The binder covers a patch of strands and loops on an Imm53 family immunity protein from Pectobacterium. The strands present aliphatic, aromatic and lysine side chains, and the loops beside them are rich in acidic residues.

Target sequence, possibly one domain of the protein: MNNEILLYLQSWYLSKCNGEWEHHHGIDISTIDNPGWKVVLTGENGRRSIEMNNDLDESDWVVIKANDGEFKAYGDPEKLNFIFEKLKEWLD

Starting binder, a 114-residue nanobody (VHH): QVQLVESGGGLVQAEGSLRLSCLVSGDYDDVFSLGWYRQAPGKQREFVARINDFGKIEYADSVRGRFTISKDNSKKTLYLQMGSLQPEDTAVYYCRLRSESSYWGQGTQVTVSS

Co-folded model of the target and the binder:
Amino acid sequence: MNNEILLYLQSWYLSKCNGEWEHHHGIDISTIDNPGWKVVLTGENGRRSIEMNNDLDESDWVVIKANDGEFKAYGDPEKLNFIFEKLKEWLD
Amino acid sequence: QVQLVESGGGLVQAEGSLRLSCLVSGDYDDVFSLGWYRQAPGKQREFVARINDFGKIEYADSVRGRFTISKDNSKKTLYLQMGSLQPEDTAVYYCRLRSESSYWGQGTQVTVSS
Repeated sequence: MNNEILLYLQSWYLSKCNGEWEHHHGIDISTIDNPGWKVVLTGENGRRSIEMNNDLDESDWVVIKANDGEFKAYGDPEKLNFIFEKLKEWLD
Repeated sequence: QVQLVESGGGLVQAEGSLRLSCLVSGDYDDVFSLGWYRQAPGKQREFVARINDFGKIEYADSVRGRFTISKDNSKKTLYLQMGSLQPEDTAVYYCRLRSESSYWGQGTQVTVSS
């Protein structure tokens, strides 16, 4: 199940690599001190915006700020899969 | 370093008003929300009000209708206008910035006398 999103992102990354783009852009996935996840993808263009801020509970929260070229998302420790689903939607 | 500095606390009579300020400075990533919390002696710190980066505002039920949160982005200042104050509002009030990390101020004392 989760293997499909992983393979999707791998194929996307391969499709972007051209000898120049990958020196400036890509995906960063990290844990943060909130606690939670941070996912940032740069190097796109022409994507739709996503603005989501469901930060109403210390244990159940997600923040997504995506524009035409950058996807940036943060979420509590249980939100990684949710964030990846939104990232795939943004990349589709 | 991120710094949050609260001011405007003090002693006020019941039914009075007070305006708290929180000056935000330093180098921080995207803001999720700015908010106010309070802690009365012997109690756990409790949520009072918050405003998120898209402008959505939430209040604790105990202060809804009496307190107003606002911010001035040009001055990097968060405000809490407190009206119809009651003795049970007596607490240390803390400013909080949520981003990748949470940052807290040192607090300002509000004392409401009967």

All structures and binding outcomes here are computed predictions rather than experimental measurements. Numbering runs sequentially along each chain, without an antibody numbering scheme. Mutations are always in the binder, and target residues are marked as such. Each variant is built on and compared with the running best, initially the starting binder.

## Variant 1

Phe54→Tyr in CDR2 is expected to leave binding essentially unchanged. Either ring lies against target Glu51, Met52 and Asn53, and the added hydroxyl finds no hydrogen-bond partner. The starting binder remains the running best.

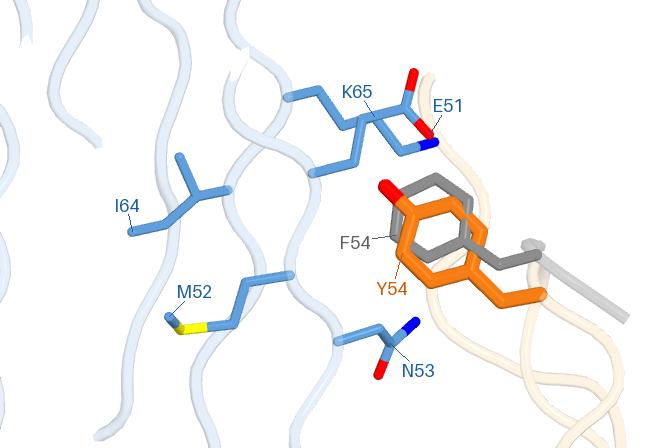
Phe54→Tyr near target Glu51, Met52 and Asn53, with the old side chain gray, the new one orange and target residues blue. These views use one predicted model apiece and draw its polar contacts as dashes; a bond that most other predictions lack is treated as absent in the text.

## Variant 2

With Asp30→Thr in CDR1, predicted binding is about the same, and the mutation is not kept. Threonine preserves the hydrogen bond to target Tyr74 and rests against target Lys65. The salt bridge to target Lys72 passes to binder Asp29, which may compensate.

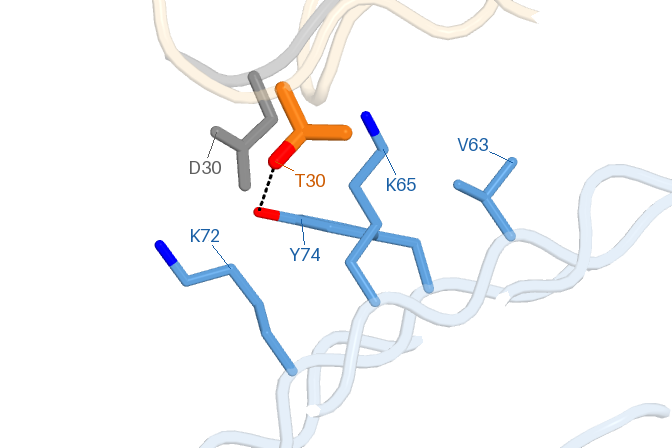
Asp30→Thr beside target Lys65, Lys72 and Tyr74.

## Variant 3

Asp53→Glu in CDR2 and Ser99→Thr in CDR3 together give a binder of comparable predicted strength. Position 53 trades a salt bridge with target Lys65 for a hydrogen bond to target Asn53, while position 99 retains its backbone hydrogen bond to target Asn34. Neither conservative mutation is carried forward.

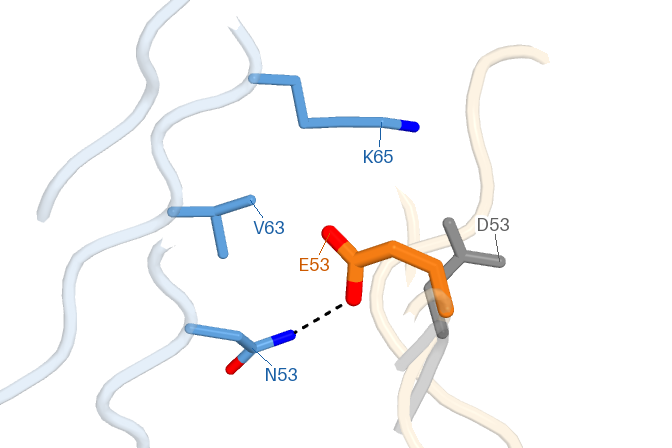
Asp53→Glu with target Asn53, Val63 and Lys65.

## Variant 4

The variant combining Phe54→Pro with Ser101→Tyr in CDR3 is expected to be a stronger binder and becomes the running best. Proline touches only target Asn53, giving up the ring's other contacts, while tyrosine packs against target Asp33, which serine only grazed. Binder Phe32 also gains contact with target Asp55. Proline may stiffen CDR2, but the two mutations' contributions cannot be separated here.

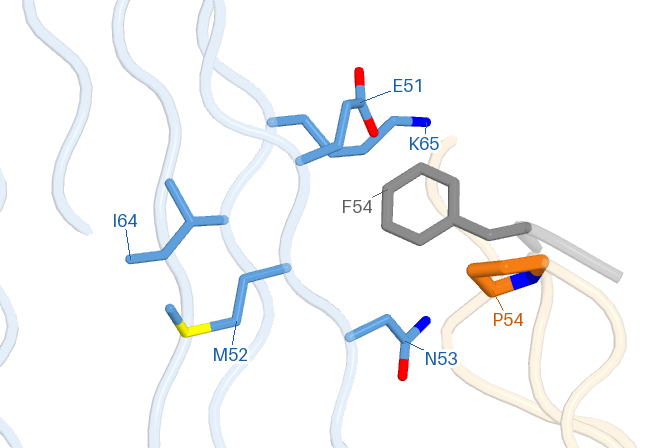
Phe54→Pro next to target Glu51, Met52 and Asn53.

## Variant 5

Tyr101→Asn makes little difference to predicted binding. Asparagine loses the packing against target Asp33, which suggests that this contact contributes little. The running best keeps tyrosine.

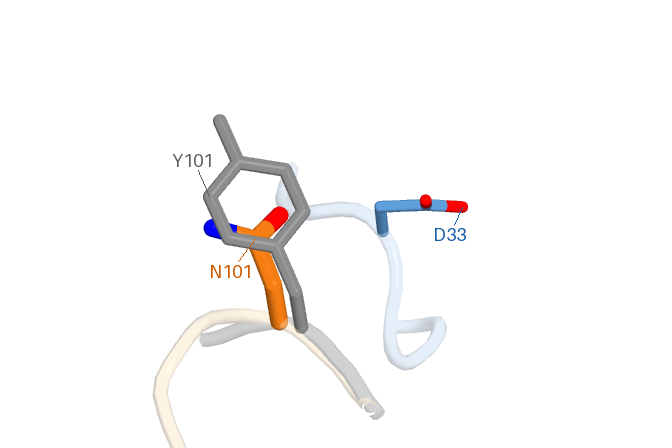
Tyr101→Asn near target Asp33.

## Variant 6

Arg96→Glu with Arg98→Asn, both in CDR3, is expected to yield a much weaker binder. The arginines formed salt bridges with target Glu58 and Asp55, respectively. Glu96 has no stable partner, and Asn98 offers only hydrogen bonds to target Asn34 and Asp55. Removing two positive charges and adding a negative one probably suits this acidic loop poorly, and the pair is discarded.

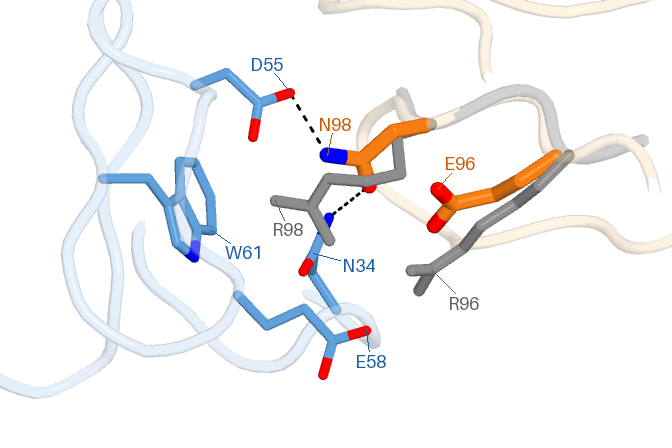
Arg96→Glu and Arg98→Asn with target Asn34, Asp55, Glu58 and Trp61.

## Variant 7

Ser33→Asp in CDR1 and Glu100→Ile in CDR3 make for a far weaker predicted binder, which cannot be placed reliably on the target. In the running best, Ser33 hydrogen-bonds to target Asp55 and Glu100 forms a salt bridge with target Lys38. Aspartate could repel the first partner, and isoleucine cannot pair with the second, so either may be responsible. Both are dropped.

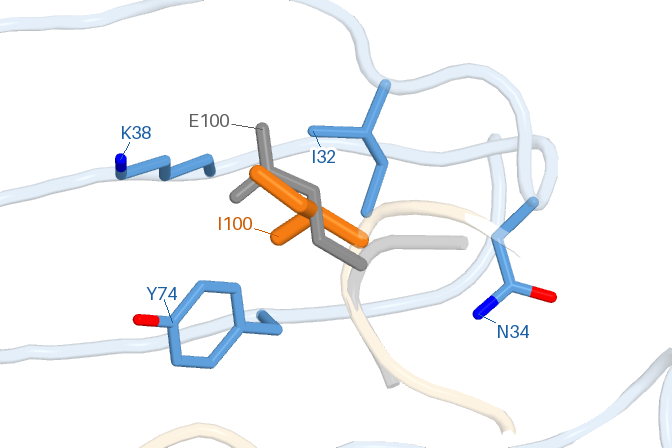
Glu100→Ile with target Ile32, Lys38 and Tyr74.

## Variant 8

A much weaker binder is expected from Arg50→Phe in CDR2 together with Tyr101→Ile, and neither is retained. Phenylalanine lies against target Asp55 and Leu56 but loses arginine's salt bridge to target Glu58 and hydrogen bond to the target Leu56 backbone. Isoleucine scarcely reaches the target. Since position 101 tolerated asparagine, position 50 is the likelier cause.

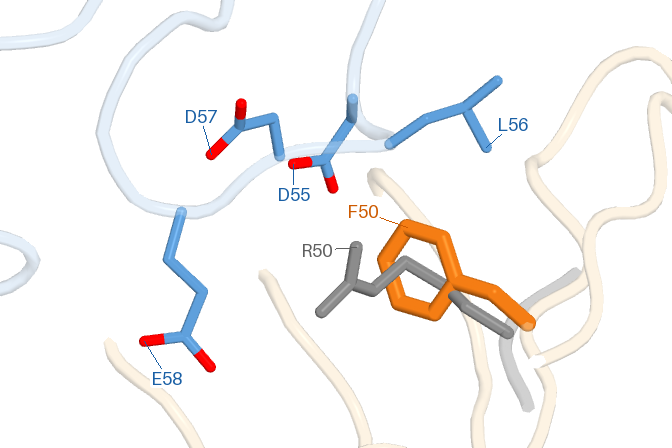
Arg50→Phe beside target Asp55, Leu56 and Glu58.

## Variant 9

Arg50→Gln alone is expected to give a weaker binder, so arginine stays. Glutamine hydrogen-bonds to target Asp55, but the salt bridge and the contacts with target Leu56 disappear. Neutral hydrogen bonds apparently do not replace a long, positive side chain beside this acidic loop.

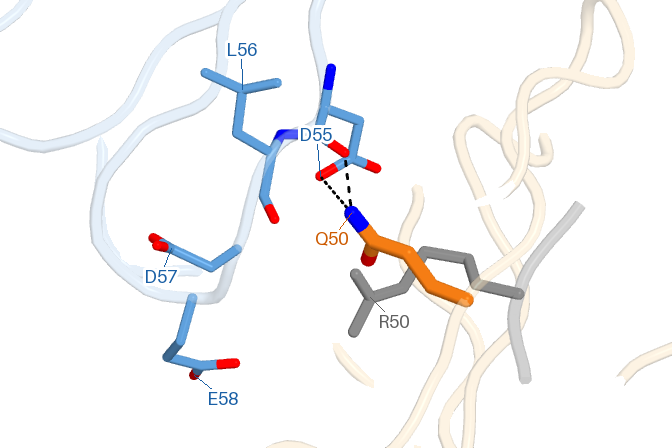
Arg50→Gln beside target Asp55, Leu56 and Glu58.

## Variant 10

Phe32→Tyr in CDR1 is expected to produce a far weaker binder, with no dependable bound arrangement, and is set aside. Phenylalanine nestles among target Asp55, Trp61, Val63 and Tyr74. This largely hydrophobic site may lack room or a polar partner for the extra hydroxyl.

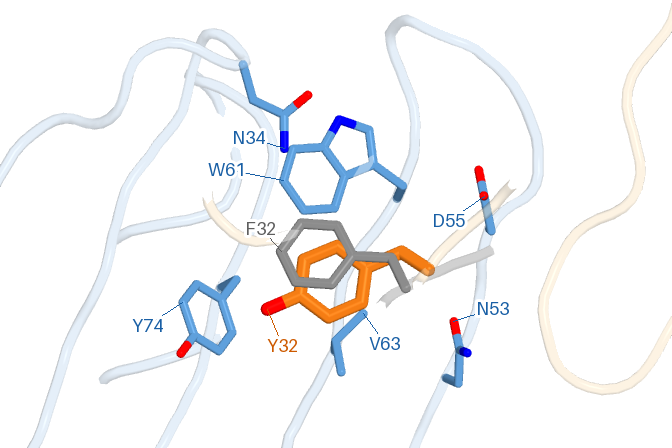
Phe32→Tyr among target Asp55, Trp61, Val63 and Tyr74.

## Variant 11

With Val31→Gln in CDR1 and Pro54→Tyr, the binder is expected to be much weaker. Gln31 gains a backbone hydrogen bond to target Lys65 and Tyr54 a hydrogen bond to target Glu51, while binder Asp30 loses its salt bridge to target Lys65. These contacts do not readily explain so large a drop, though altered loop shape might. Neither mutation is kept.

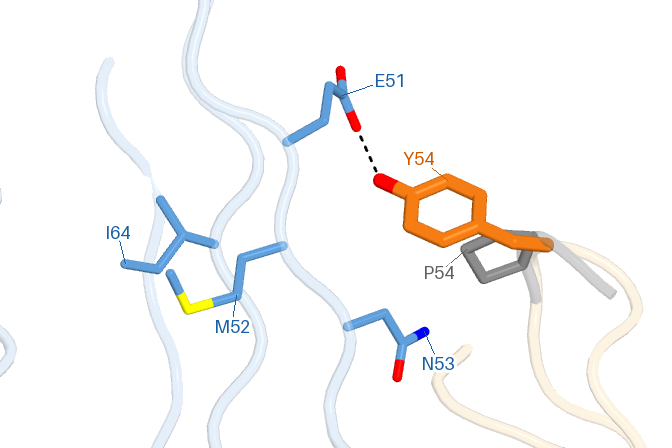
Pro54→Tyr near target Glu51, Met52 and Asn53.

## Variant 12

Asn52→Asp in CDR2 is expected to make a much weaker binder and is not adopted. Asparagine packs against target Asn53 and hydrogen-bonds to its backbone, whereas aspartate hardly makes contact. Binder Phe32 and Ser33 also lose their hold on target Asp55. The likely problem is replacing a hydrogen-bond donor with a negative charge near an acidic loop.

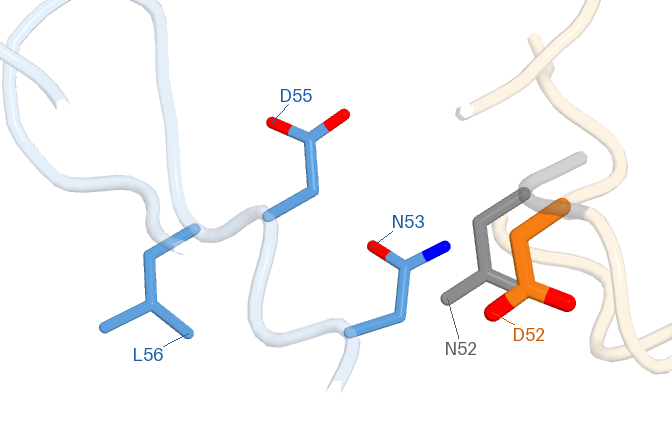
Asn52→Asp with target Asn53, Asp55 and Leu56.

## Variant 13

Arg96→Asn with Ser102→Leu, both in CDR3, is expected to give a stronger binder and becomes the running best. Position 96 loses its salt bridge to target Glu58, while leucine packs against target Asn34, which serine only brushed. The new packing may explain the gain, although neither mutation is tested alone. The Arg96 bridge appears dispensable here, so the loss in variant 6 more likely reflects removing Arg98 or adding a negative charge.

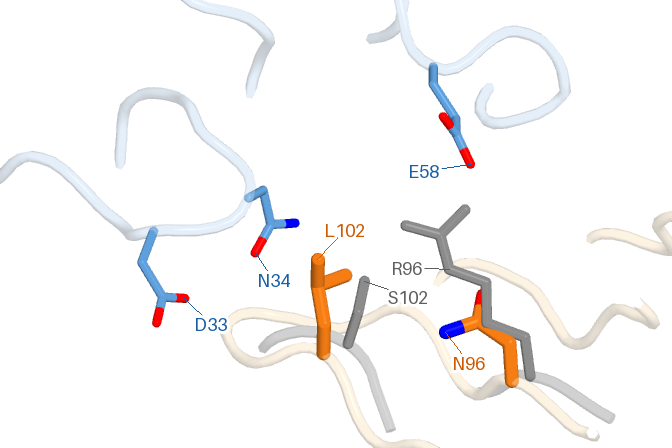
Arg96→Asn and Ser102→Leu with target Asp33, Asn34 and Glu58.

## Variant 14

Val31→Ile is expected to yield a far weaker binder, so valine stays. Both side chains make only marginal contact with target Asn53, and the one interaction lost is between binder Glu100 and target Ile32. The contacts leave the size of the effect unexplained.

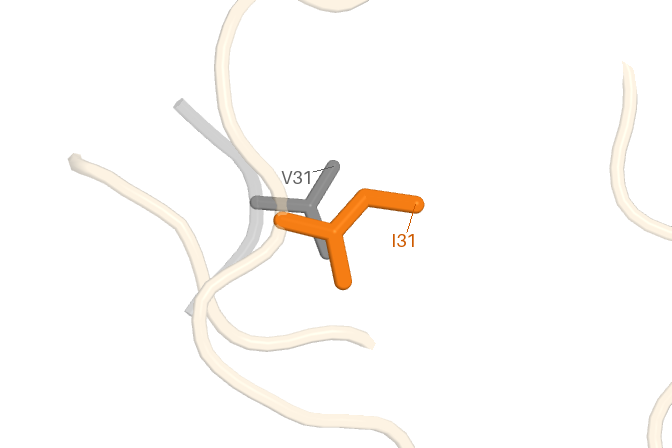
Val31→Ile, with no target residue close enough to be drawn.

## Variant 15

For Ser99→Gln with Glu100→Met, a much weaker binder is expected, and its position on the target is uncertain. Ser99 made a backbone hydrogen bond to target Asn34, and Glu100 paired with target Lys38. As in variant 7, losing that charge pair is a plausible cause, but a second mutation again clouds the attribution. Neither is carried forward.

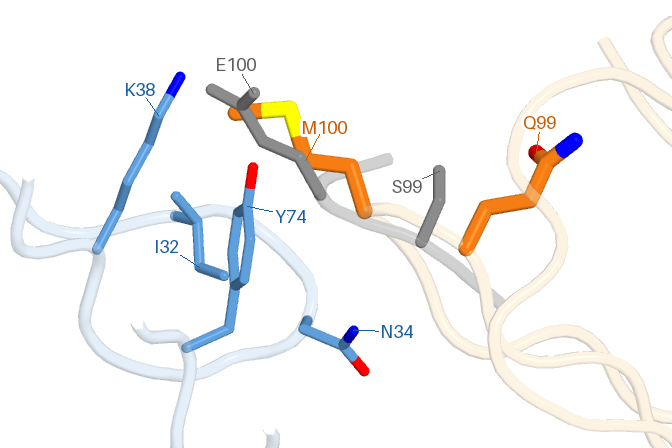
Ser99→Gln and Glu100→Met with target Asn34, Lys38 and Tyr74.

## Variant 16

Glu58→Arg in CDR2 is expected to make a stronger binder and is kept. Arginine preserves the packing against target Leu56 and adds a hydrogen bond to its backbone. Binder Arg98 and Glu100 also gain contacts, although Arg50 loses its salt bridge to target Glu58. The charge reversal probably complements the acidic loop.

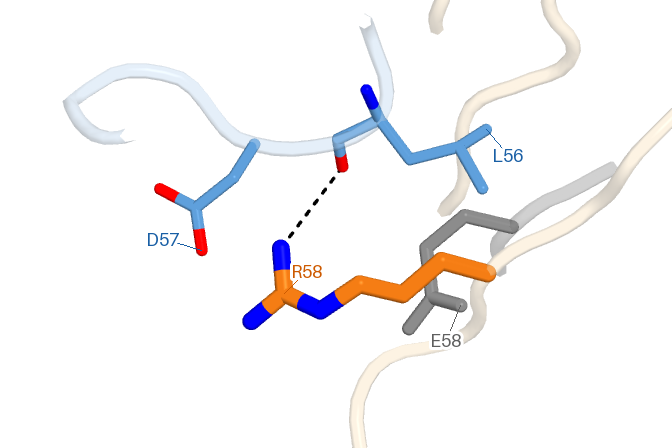
Glu58→Arg next to target Leu56 and Asp57.

## The final design and its interface

Variant 16 is the best overall, carrying Phe54→Pro, Glu58→Arg, Arg96→Asn, Ser101→Tyr and Ser102→Leu. It is expected to be a much stronger binder than the starting nanobody, and its interface is modelled with confidence.

Final sequence: QVQLVESGGGLVQAEGSLRLSCLVSGDYDDVFSLGWYRQAPGKQREFVARINDPGKIRYADSVRGRFTISKDNSKKTLYLQMGSLQPEDTAVYYCNLRSEYLYWGQGTQVTVSS

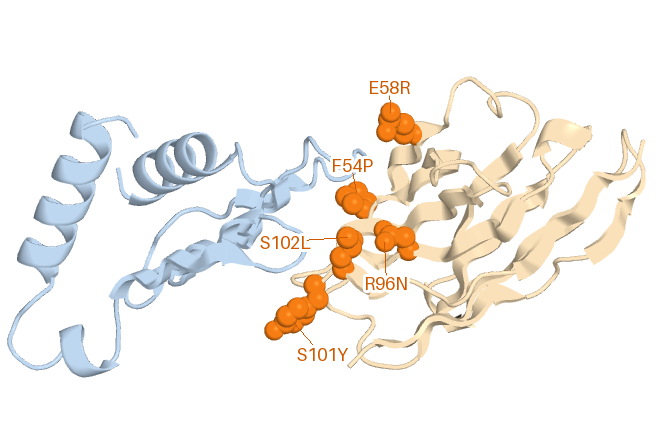
The final complex, with the target pale blue, the binder pale orange and side chains that differ from the start as orange spheres.

The predictions favor phenylalanine at binder position 32, against target Trp61, Val63 and Tyr74, surrounded by matched polar and charged groups. Along the target's acidic loop, they favor Arg50 and Arg98, both paired with target Asp55 in the final design, and Arg58 against target Leu56. Neutral Asn52 suits the backbone of target Asn53.

With less certainty, because they were only mutated in pairs, the predictions support Ser33 beside target Asp55, acidic Glu100 opposite target Lys38, Leu102 against target Asn34, and Pro54. Binder positions 30 and 101 tolerate some change, and position 96 need not be positive.

The changes to avoid, by these predictions, are new negative charge facing the acidic loop, uncharged residues at binder position 50 and probably 100, a hydroxyl on Phe32, and larger side chains in place of Val31.